# Substitutions in a nanobody against a bacterial thioredoxin family protein

Target, a bacterial thioredoxin family protein: MQQDQATPIVNNQNQAEPSKQAGEYLAFSEQAFNSSTNQRILFFHAPWCPQCRDLDKDISANTVPAGVTIFKTDFDSSQDLKKKYGVTQQTTVVLVDSNGNLVKKFVAYDSPTLKSVVTNLL

Starting nanobody, numbered sequentially along its chain: QVQLQESGGGLVQAGGSLRLSCAASGSTSNIEYMGWYRQAPGKQREFVAISYEGKGYYAGSVKGRFTISRDNAKNTVYLQMNSLEPEDTAVYYCNVYANDRPYWGQGTQVTVSA

Predicted structure:
Amino acid sequence: MQQDQATPIVNNQNQAEPSKQAGEYLAFSEQAFNSSTNQRILFFHAPWCPQCRDLDKDISANTVPAGVTIFKTDFDSSQDLKKKYGVTQQTTVVLVDSNGNLVKKFVAYDSPTLKSVVTNLL
Amino acid sequence: QVQLQESGGGLVQAGGSLRLSCAASGSTSNIEYMGWYRQAPGKQREFVAISYEGKGYYAGSVKGRFTISRDNAKNTVYLQMNSLEPEDTAVYYCNVYANDRPYWGQGTQVTVSA
Repeated sequence: MQQDQATPIVNNQNQAEPSKQAGEYLAFSEQAFNSSTNQRILFFHAPWCPQCRDLDKDISANTVPAGVTIFKTDFDSSQDLKKKYGVTQQTTVVLVDSNGNLVKKFVAYDSPTLKSVVTNLL
Repeated sequence: QVQLQESGGGLVQAGGSLRLSCAASGSTSNIEYMGWYRQAPGKQREFVAISYEGKGYYAGSVKGRFTISRDNAKNTVYLQMNSLEPEDTAVYYCNVYANDRPYWGQGTQVTVSA
């Protein structure tokens, strides 16, 4: 599936710039992850896992909250990220702080919806 | 309803090998994937390997040492575990996704002694 990047059409030219950016759902890349000023969530997705596909579909069909970027991160190939954040199962979502350190993680396997991700991580 | 029968666990010295088997029976007409997870005491359950659409997918910690294979005529998945390390000690659970839901085996103990 293509990631023409859900780059938002944004009219955020106001005074409270850092806290008012559109929510985004992007393919993980080190460049996008390291340059983001939003709250950053990694979603560890495996194409062989139906629950991952359900969550991917639900995120794509809904609006990611303002100030949040979710990075679709390949579970099968992202060995360094999985080790860094202690991710051992697919459909795990990880919230990091501004320095990229683990804040919280949630295995969304039983509730593969954007709502459950927001409720459990934010 | 799917029933899973696991076998092949046991005690082995480091560097040794074991082969796990898991046979699925019952309502098996729409199996999507078959595979293995493991859980050591006090640790979270961990993905090991999955067979999906004729390809194997592996956790980084086992890639190159473990091989998954599947016999679709028998609805059976196998895990060949070579070069075992003490860190591989865990209860290994068969996992089958079929009929739009996951099924889990009862677990088989694998113990790798130094």

All structures and binding effects here are predicted by computation, and none has been measured.

## Variant 1

Problem: Binder I50, in CDR2, rests against target W48, while N99, in CDR3, makes no lasting contact. Is I50→V/N99→G a predicted improvement or regression over the starting design?

Solution: An improvement. Valine still meets W48, glycine stays free, and the backbone of binder R45 gains a hydrogen bond to target Q89. Neither substitution can be credited alone. This variant becomes the parent sequence, the best so far and the basis for further substitutions.

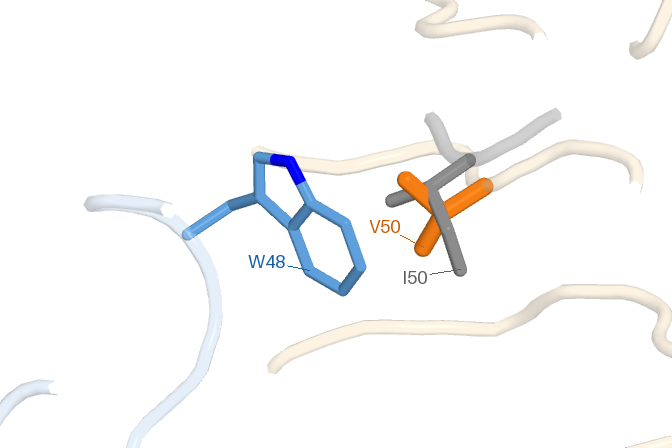
I50→V beside target W48, with the old side chain gray, the new one orange and the target blue. Each close-up shows one of several predicted models, with close polar atoms joined by dashes; the text follows the consensus of the predictions, so the two can differ.

## Variant 2

Problem: Binder Y33, in CDR1, lies against target W48 and P50 and hydrogen-bonds to Y109. Might Y33→G be expected to bind more poorly?

Solution: No, better binding is expected, and this becomes the parent sequence. Glycine makes no lasting contact and the bond from binder R45 to target Q89 disappears, so the contacts do not explain the gain. Perhaps the bulky ring crowds the interface.

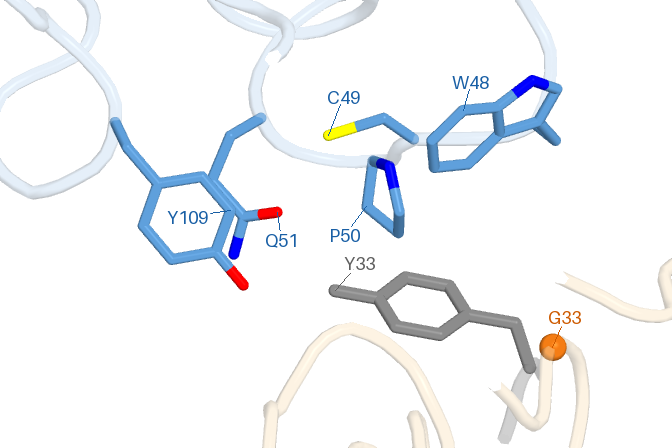
Y33→G near target W48, P50 and Y109.

## Variant 3

Problem: In the binder's CDR2, V50 and Y57 both touch target W48, and Y57 also meets target D76. Is V50→F/Y57→V worth synthesizing for tighter binding?

Solution: No, it is predicted to bind far worse. Phenylalanine keeps contact with W48, but valine loses the target. The binder shifts, bringing its Y52 against target R53 and taking its F47 off target F75. Moving bulk from position 57 to 50 probably spoils the fit around the tryptophan.

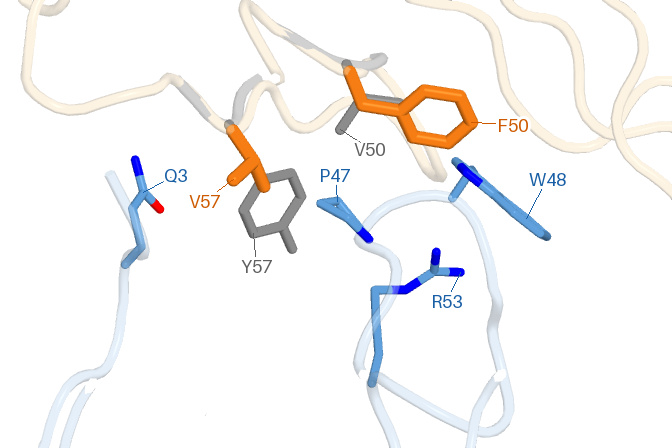
V50→F/Y57→V near target P47, W48 and R53, with the parent laid onto the new pose.

## Variant 4

Problem: Binder E32, in CDR1, forms a salt bridge with target R53, and binder P102, in CDR3, grazes target Q51 and Y109. Does E32→D/P102→L impair predicted binding?

Solution: Yes, severely. Leucine settles against Y109 and binder Y97 gains target W48 and C49, but aspartate hardly reaches R53. The shorter acid may cost more than the added packing returns, although leucine could share the blame.

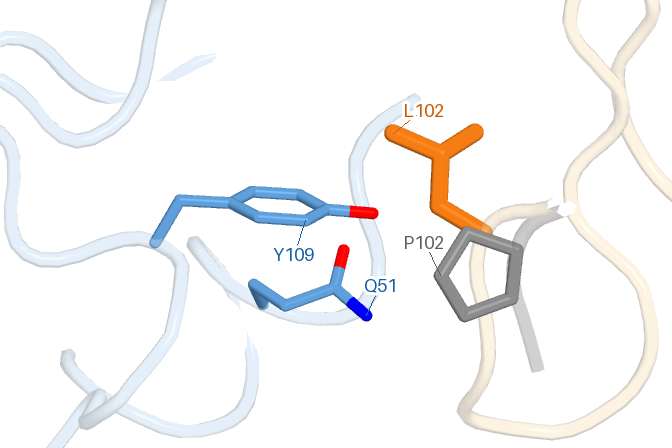
P102→L beside target Q51 and Y109.

## Variant 5

Problem: Binder V50 sits against target W48, and binder P102 skims target Q51 and Y109. Following V50→N/P102→Q, how does predicted binding compare with the parent sequence?

Solution: It is far worse, and the binder cannot be placed reliably. A polar amide may be a poor partner for the tryptophan ring, but either substitution could be responsible.

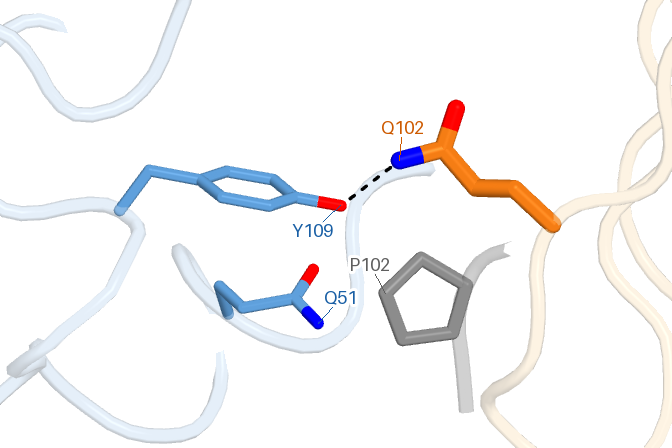
P102→Q with target Q51 and Y109.

## Variant 6

Problem: The binder's CDR2 tyrosines Y52 and Y57 both contact target W48, with Y57 also reaching target D76. Is predicted binding enhanced by Y52→W/Y57→H?

Solution: No, it is diminished. Both new rings meet W48, but histidine misses D76, and binder E32 loses its salt bridge to target R53. Simply keeping aromatic rings here appears insufficient.

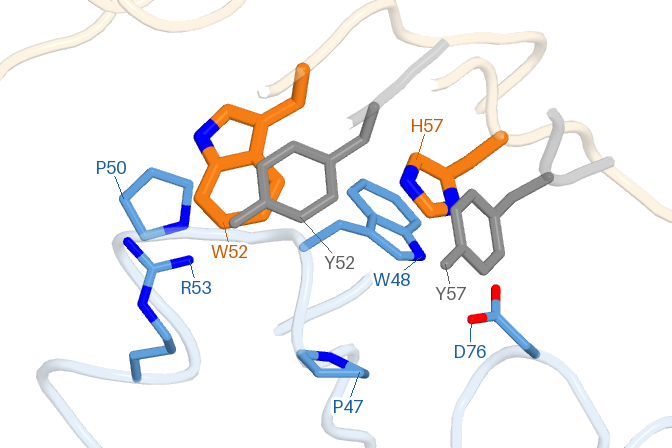
Y52→W/Y57→H near target W48, R53 and D76.

## Variant 7

Problem: Binder E32 pairs with target R53, while binder P102 lightly touches target Q51 and Y109. Is E32→M/P102→D a predicted improvement or regression?

Solution: A regression. Methionine finds no stable partner, and the binder docks differently. Its new aspartate lies against target P50 and takes over the bridge to R53, but sits near target D54, where repulsion between like charges may offset the benefit.

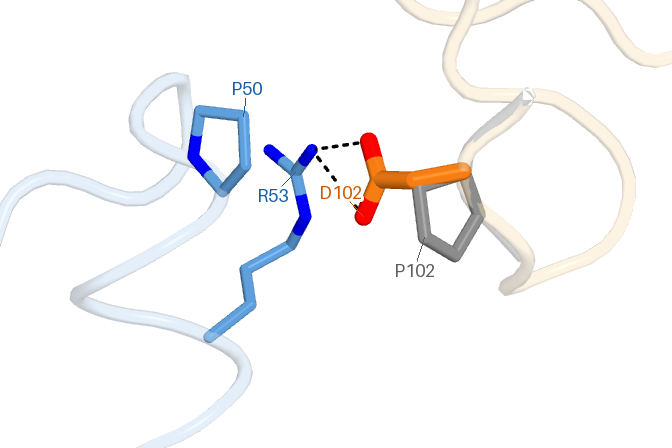
P102→D near target P50 and R53, with the parent laid onto the new pose.

## Variant 8

Problem: Binder Y52 leans on target W48, and binder D100, in CDR3, brushes target P50 and Q51. Is Y52→K/D100→L worth making if the goal is tighter binding?

Solution: No, far weaker binding is predicted, with no dependable model of the complex. Replacing a ring with a flexible, charged chain beside W48 is a plausible cause, though the leucine may contribute.

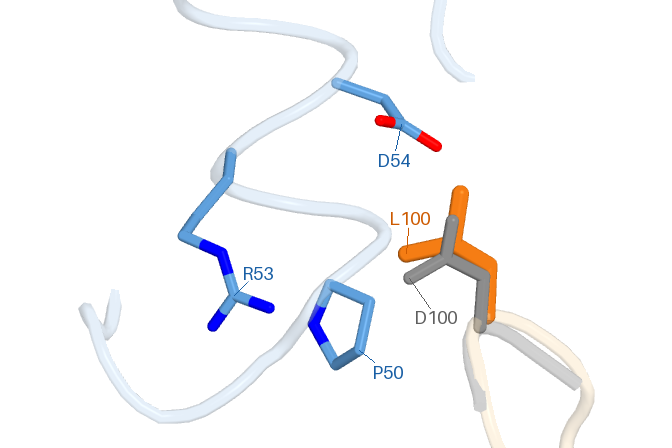
D100→L near target P50, R53 and D54, with the variant laid onto the parent's pose.

## Variant 9

Problem: Binder D100 has only marginal contact with target P50 and Q51. Does D100→N impair predicted binding?

Solution: No, it is left about the same, and the parent sequence stays. The similarly sized asparagine rests against P50, suggesting that the negative charge is dispensable.

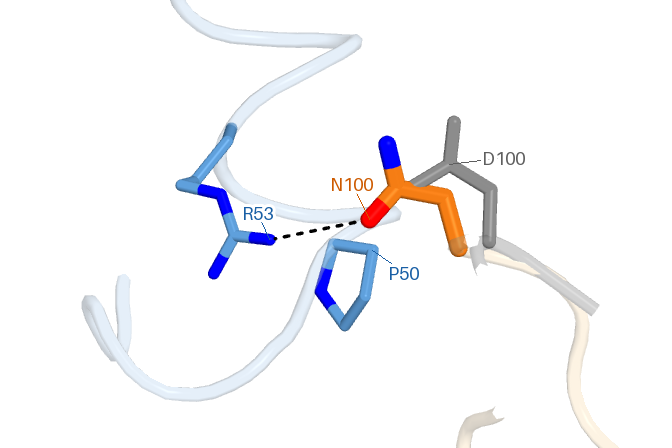
D100→N near target P50 and R53.

## Variant 10

Problem: Binder Y52 sets its ring against target W48. Following Y52→F, how does the binder compare with the parent sequence?

Solution: It is predicted to bind comparably and is not carried forward. Phenylalanine preserves the W48 contact, so the tyrosine hydroxyl seems to add little.

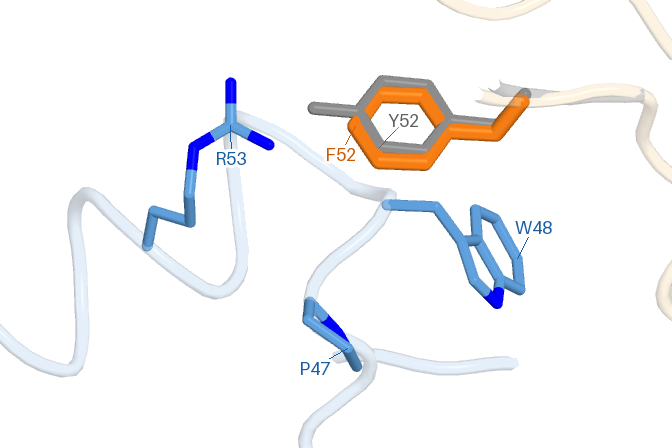
Y52→F near target P47, W48 and R53.

## Variant 11

Problem: Binder D100 just reaches target P50 and Q51. Is predicted binding enhanced by the charge reversal D100→R?

Solution: No, it is diminished. Arginine forms a salt bridge with target D54, so the contacts do not account for the decline. The bridge may not repay the cost of restraining a long, flexible side chain.

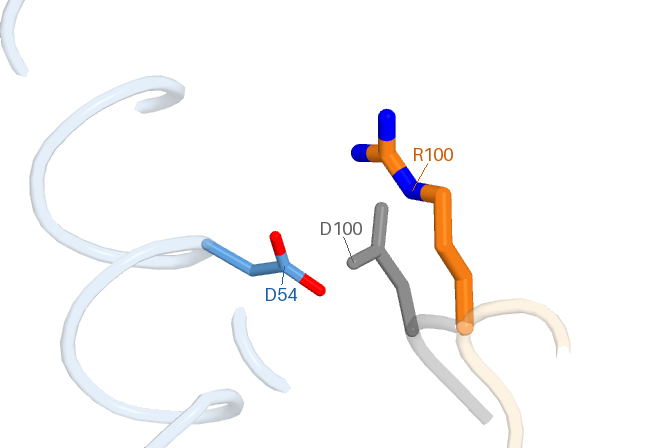
D100→R beside target D54, with the parent laid onto the new pose.

## Variant 12

Problem: Binder P102 sits at the fringe of target Q51 and Y109. Might P102→K be expected to bind more poorly?

Solution: Yes, much poorer binding is expected. No reliable binding geometry emerges, leaving the cause uncertain. A long, positive side chain may fit badly in a region that includes target R53.

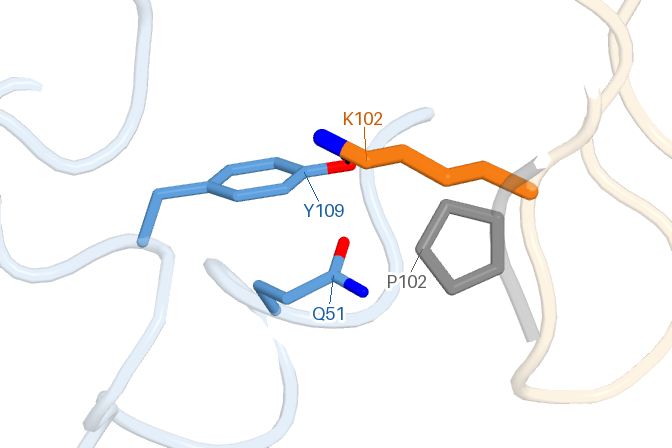
P102→K with target Q51 and Y109.

## Variant 13

Problem: In CDR3, binder Y97 contacts target P50 and Y109, hydrogen-bonding to the latter, while binder P102 grazes target Q51 and Y109. Is Y97→H/P102→S a predicted improvement or regression?

Solution: An improvement, and both substitutions enter the parent sequence. Histidine keeps P50 but gives up Y109, while serine hydrogen-bonds to Q51 and Y109. A small hydroxyl side chain plausibly suits these polar partners, though the gain belongs to the pair.

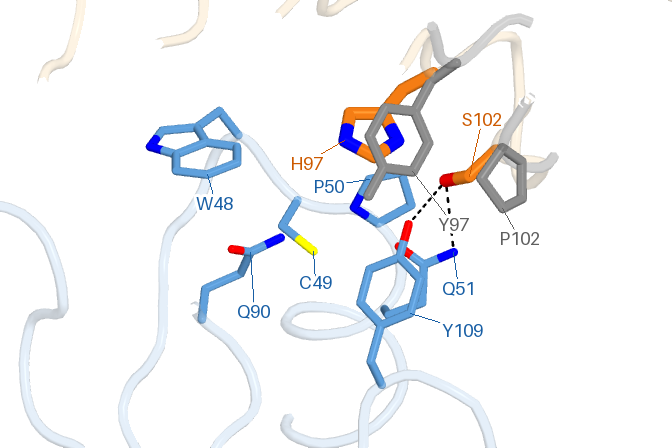
Y97→H/P102→S near target P50, Q51 and Y109.

## Variant 14

Problem: Binder H97 rests on target P50, which binder G99 only brushes. Might H97→L/G99→V be expected to bind more poorly than the new parent sequence?

Solution: Yes, poorer binding is expected. Leucine contacts target W48, P50 and R53, and valine skims R53. The binder shifts, and its framework gains contacts but loses the hydrogen bonds from Y37 to target Q90 and from Q44 to the backbone of target G86. Those losses may outweigh the added packing.

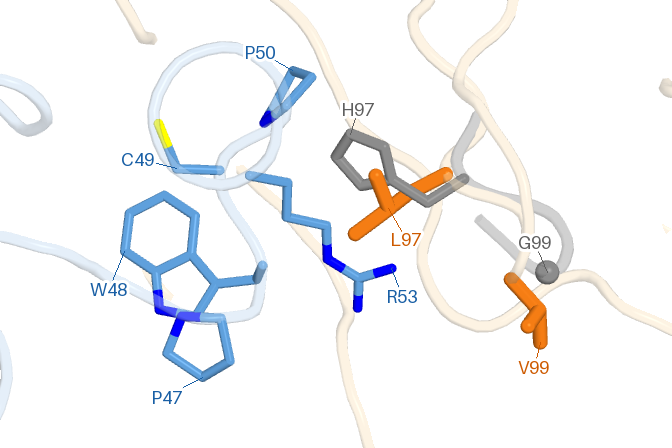
H97→L/G99→V near target W48, P50 and R53, with the parent laid onto the new pose.

## Variant 15

Problem: In CDR3, binder N95 scarcely reaches target Y109, and binder H97 meets target P50. Is N95→L/H97→F worth synthesizing for tighter binding?

Solution: No, it is predicted to bind far worse. Both new side chains contact P50, and phenylalanine adds target W48 and R53. The pose shifts, and despite new hydrogen bonds elsewhere, those to target Q90 and G86 break again. Extra hydrophobic contact here may pull the framework out of place.

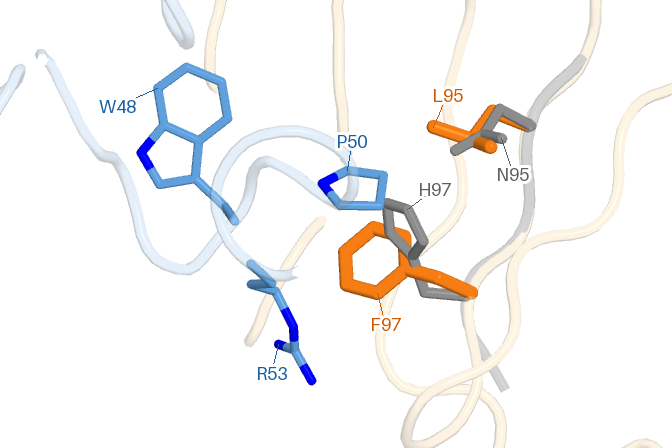
N95→L/H97→F near target W48, P50 and R53, with the parent laid onto the new pose.

## Variant 16

Problem: Binder V50 and Y52 both press against target W48. Does V50→I/Y52→V impair predicted binding?

Solution: Yes, greatly. Isoleucine stays on W48, but the new valine meets target P50 instead. Among other rearrangements, binder F47 and Y57 lose target F75 and D76, respectively. Losing the ring at 52 may unsettle this cluster, though added bulk at 50 could also matter.

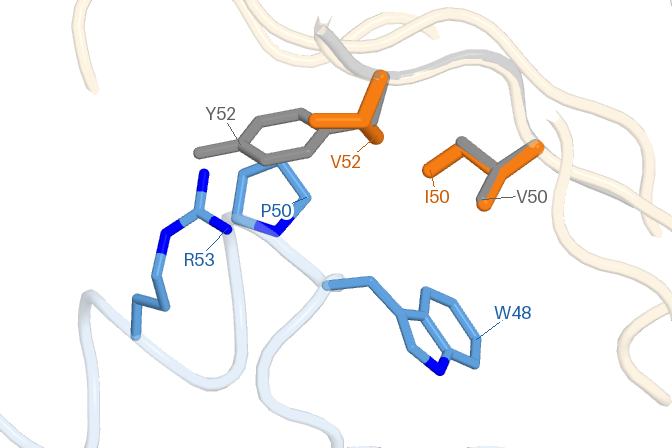
V50→I/Y52→V near target W48, P50 and R53, with the parent laid onto the new pose.

## Variant 17

Problem: Binder Y57 spans target W48 and D76. Following Y57→H alone, how does predicted binding compare with the parent sequence?

Solution: It is far worse. Histidine retains only W48, binder F47 leaves target F75, and binder S102 loses its bond to target Y109. New contacts, including a salt bridge from binder R45 to target D110, do not compensate. Tyrosine's longer reach probably helps seat the whole binder.

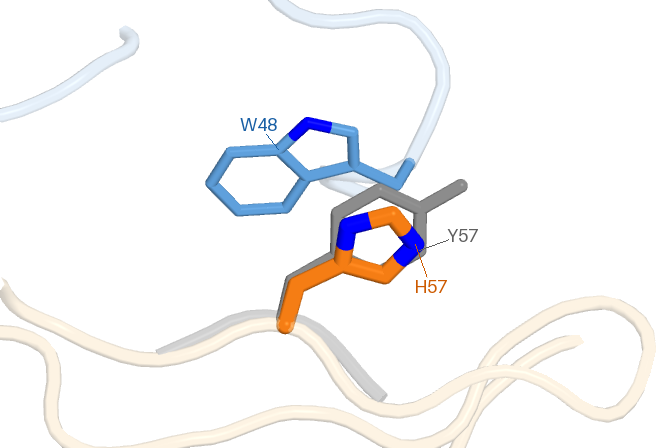
Y57→H beside target W48, with the parent laid onto the new pose.

## Variant 18

Problem: Binder Y52 touches target W48, and binder S102 hydrogen-bonds to target Q51 and Y109. Is predicted binding enhanced by Y52→F/S102→D?

Solution: No, it is sharply diminished. Phenylalanine contacts target P47 and W48, while aspartate meets target P50 and bridges to R53, close to the like-charged D54. The binder shifts, its E32 losing R53 and its Y37 losing target Q90. Since Y52→F alone is neutral in an earlier parent sequence, aspartate is the likelier cause.

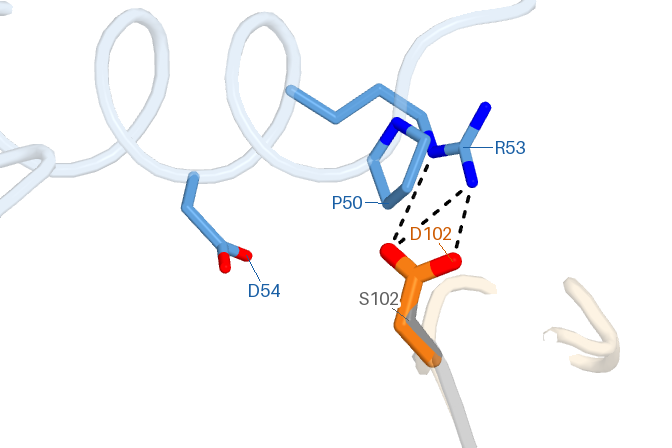
S102→D near target P50, R53 and D54, with the parent laid onto the new pose.

## Variant 19

Problem: Binder G56, in CDR2, has no persistent contact with the target. Is G56→T a predicted improvement or regression?

Solution: Neither; it performs on par, and the parent sequence stays. Threonine also finds no partner, which probably explains the indifference.

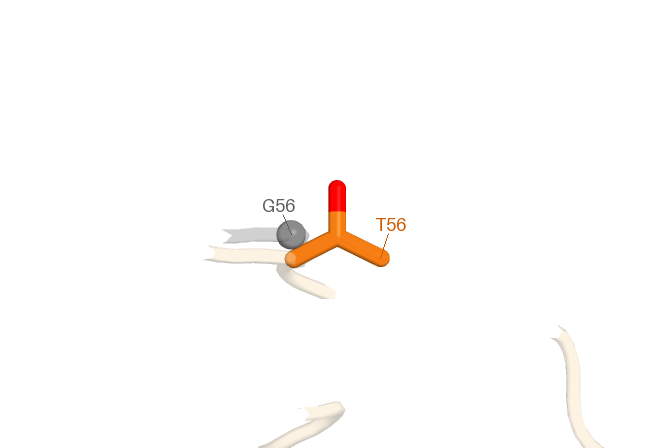
G56→T, with no target residue close enough to draw.

## The best design and what the target favors

Variant 13 is the best overall, carrying Y33→G/I50→V/Y97→H/N99→G/P102→S. It is predicted to bind far better than the starting design, with a confidently modelled interface.

Final sequence: QVQLQESGGGLVQAGGSLRLSCAASGSTSNIEGMGWYRQAPGKQREFVAVSYEGKGYYAGSVKGRFTISRDNAKNTVYLQMNSLEPEDTAVYYCNVHAGDRSYWGQGTQVTVSA

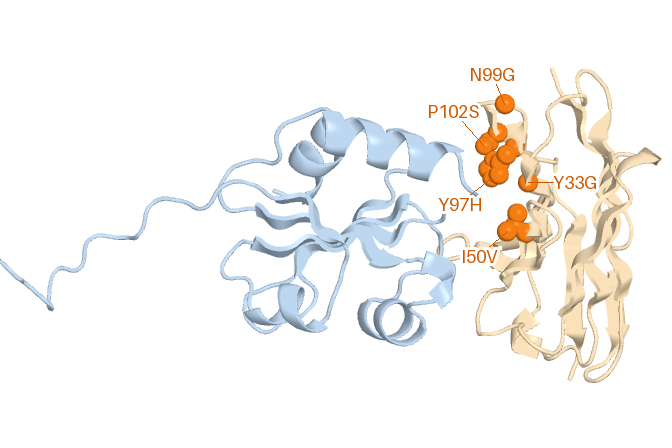
The final complex, with the target pale blue, the binder pale orange and side chains that differ from the start as orange spheres.

The predictions favor surrounding target W48 with binder F47, V50, Y52 and Y57. Tyrosine is strongly preferred over histidine at 57, and position 52 accepts tyrosine or phenylalanine. A compact hydrophobic residue appears best at 50, although it is never varied alone. Nearby, at 33, glycine does better than tyrosine.

The binder's framework supplies another anchor, untested by substitution: Y37 bonds to target Q90, binder residues 44 to 47 run along target G86, T88 and Q89, and binder W104 rests on target Y109. In the loops, paired substitutions point to glutamate at 32 for target R53, histidine at 97 for target P50, and serine at 102 for target Q51 and Y109.

The predictions argue against charged or larger residues at binder position 102, arginine at 100, and the hydrophobic pairs tried across 95, 97 and 99. They favor preserving the W48 cluster and the framework hydrogen bonds over adding contacts that displace them.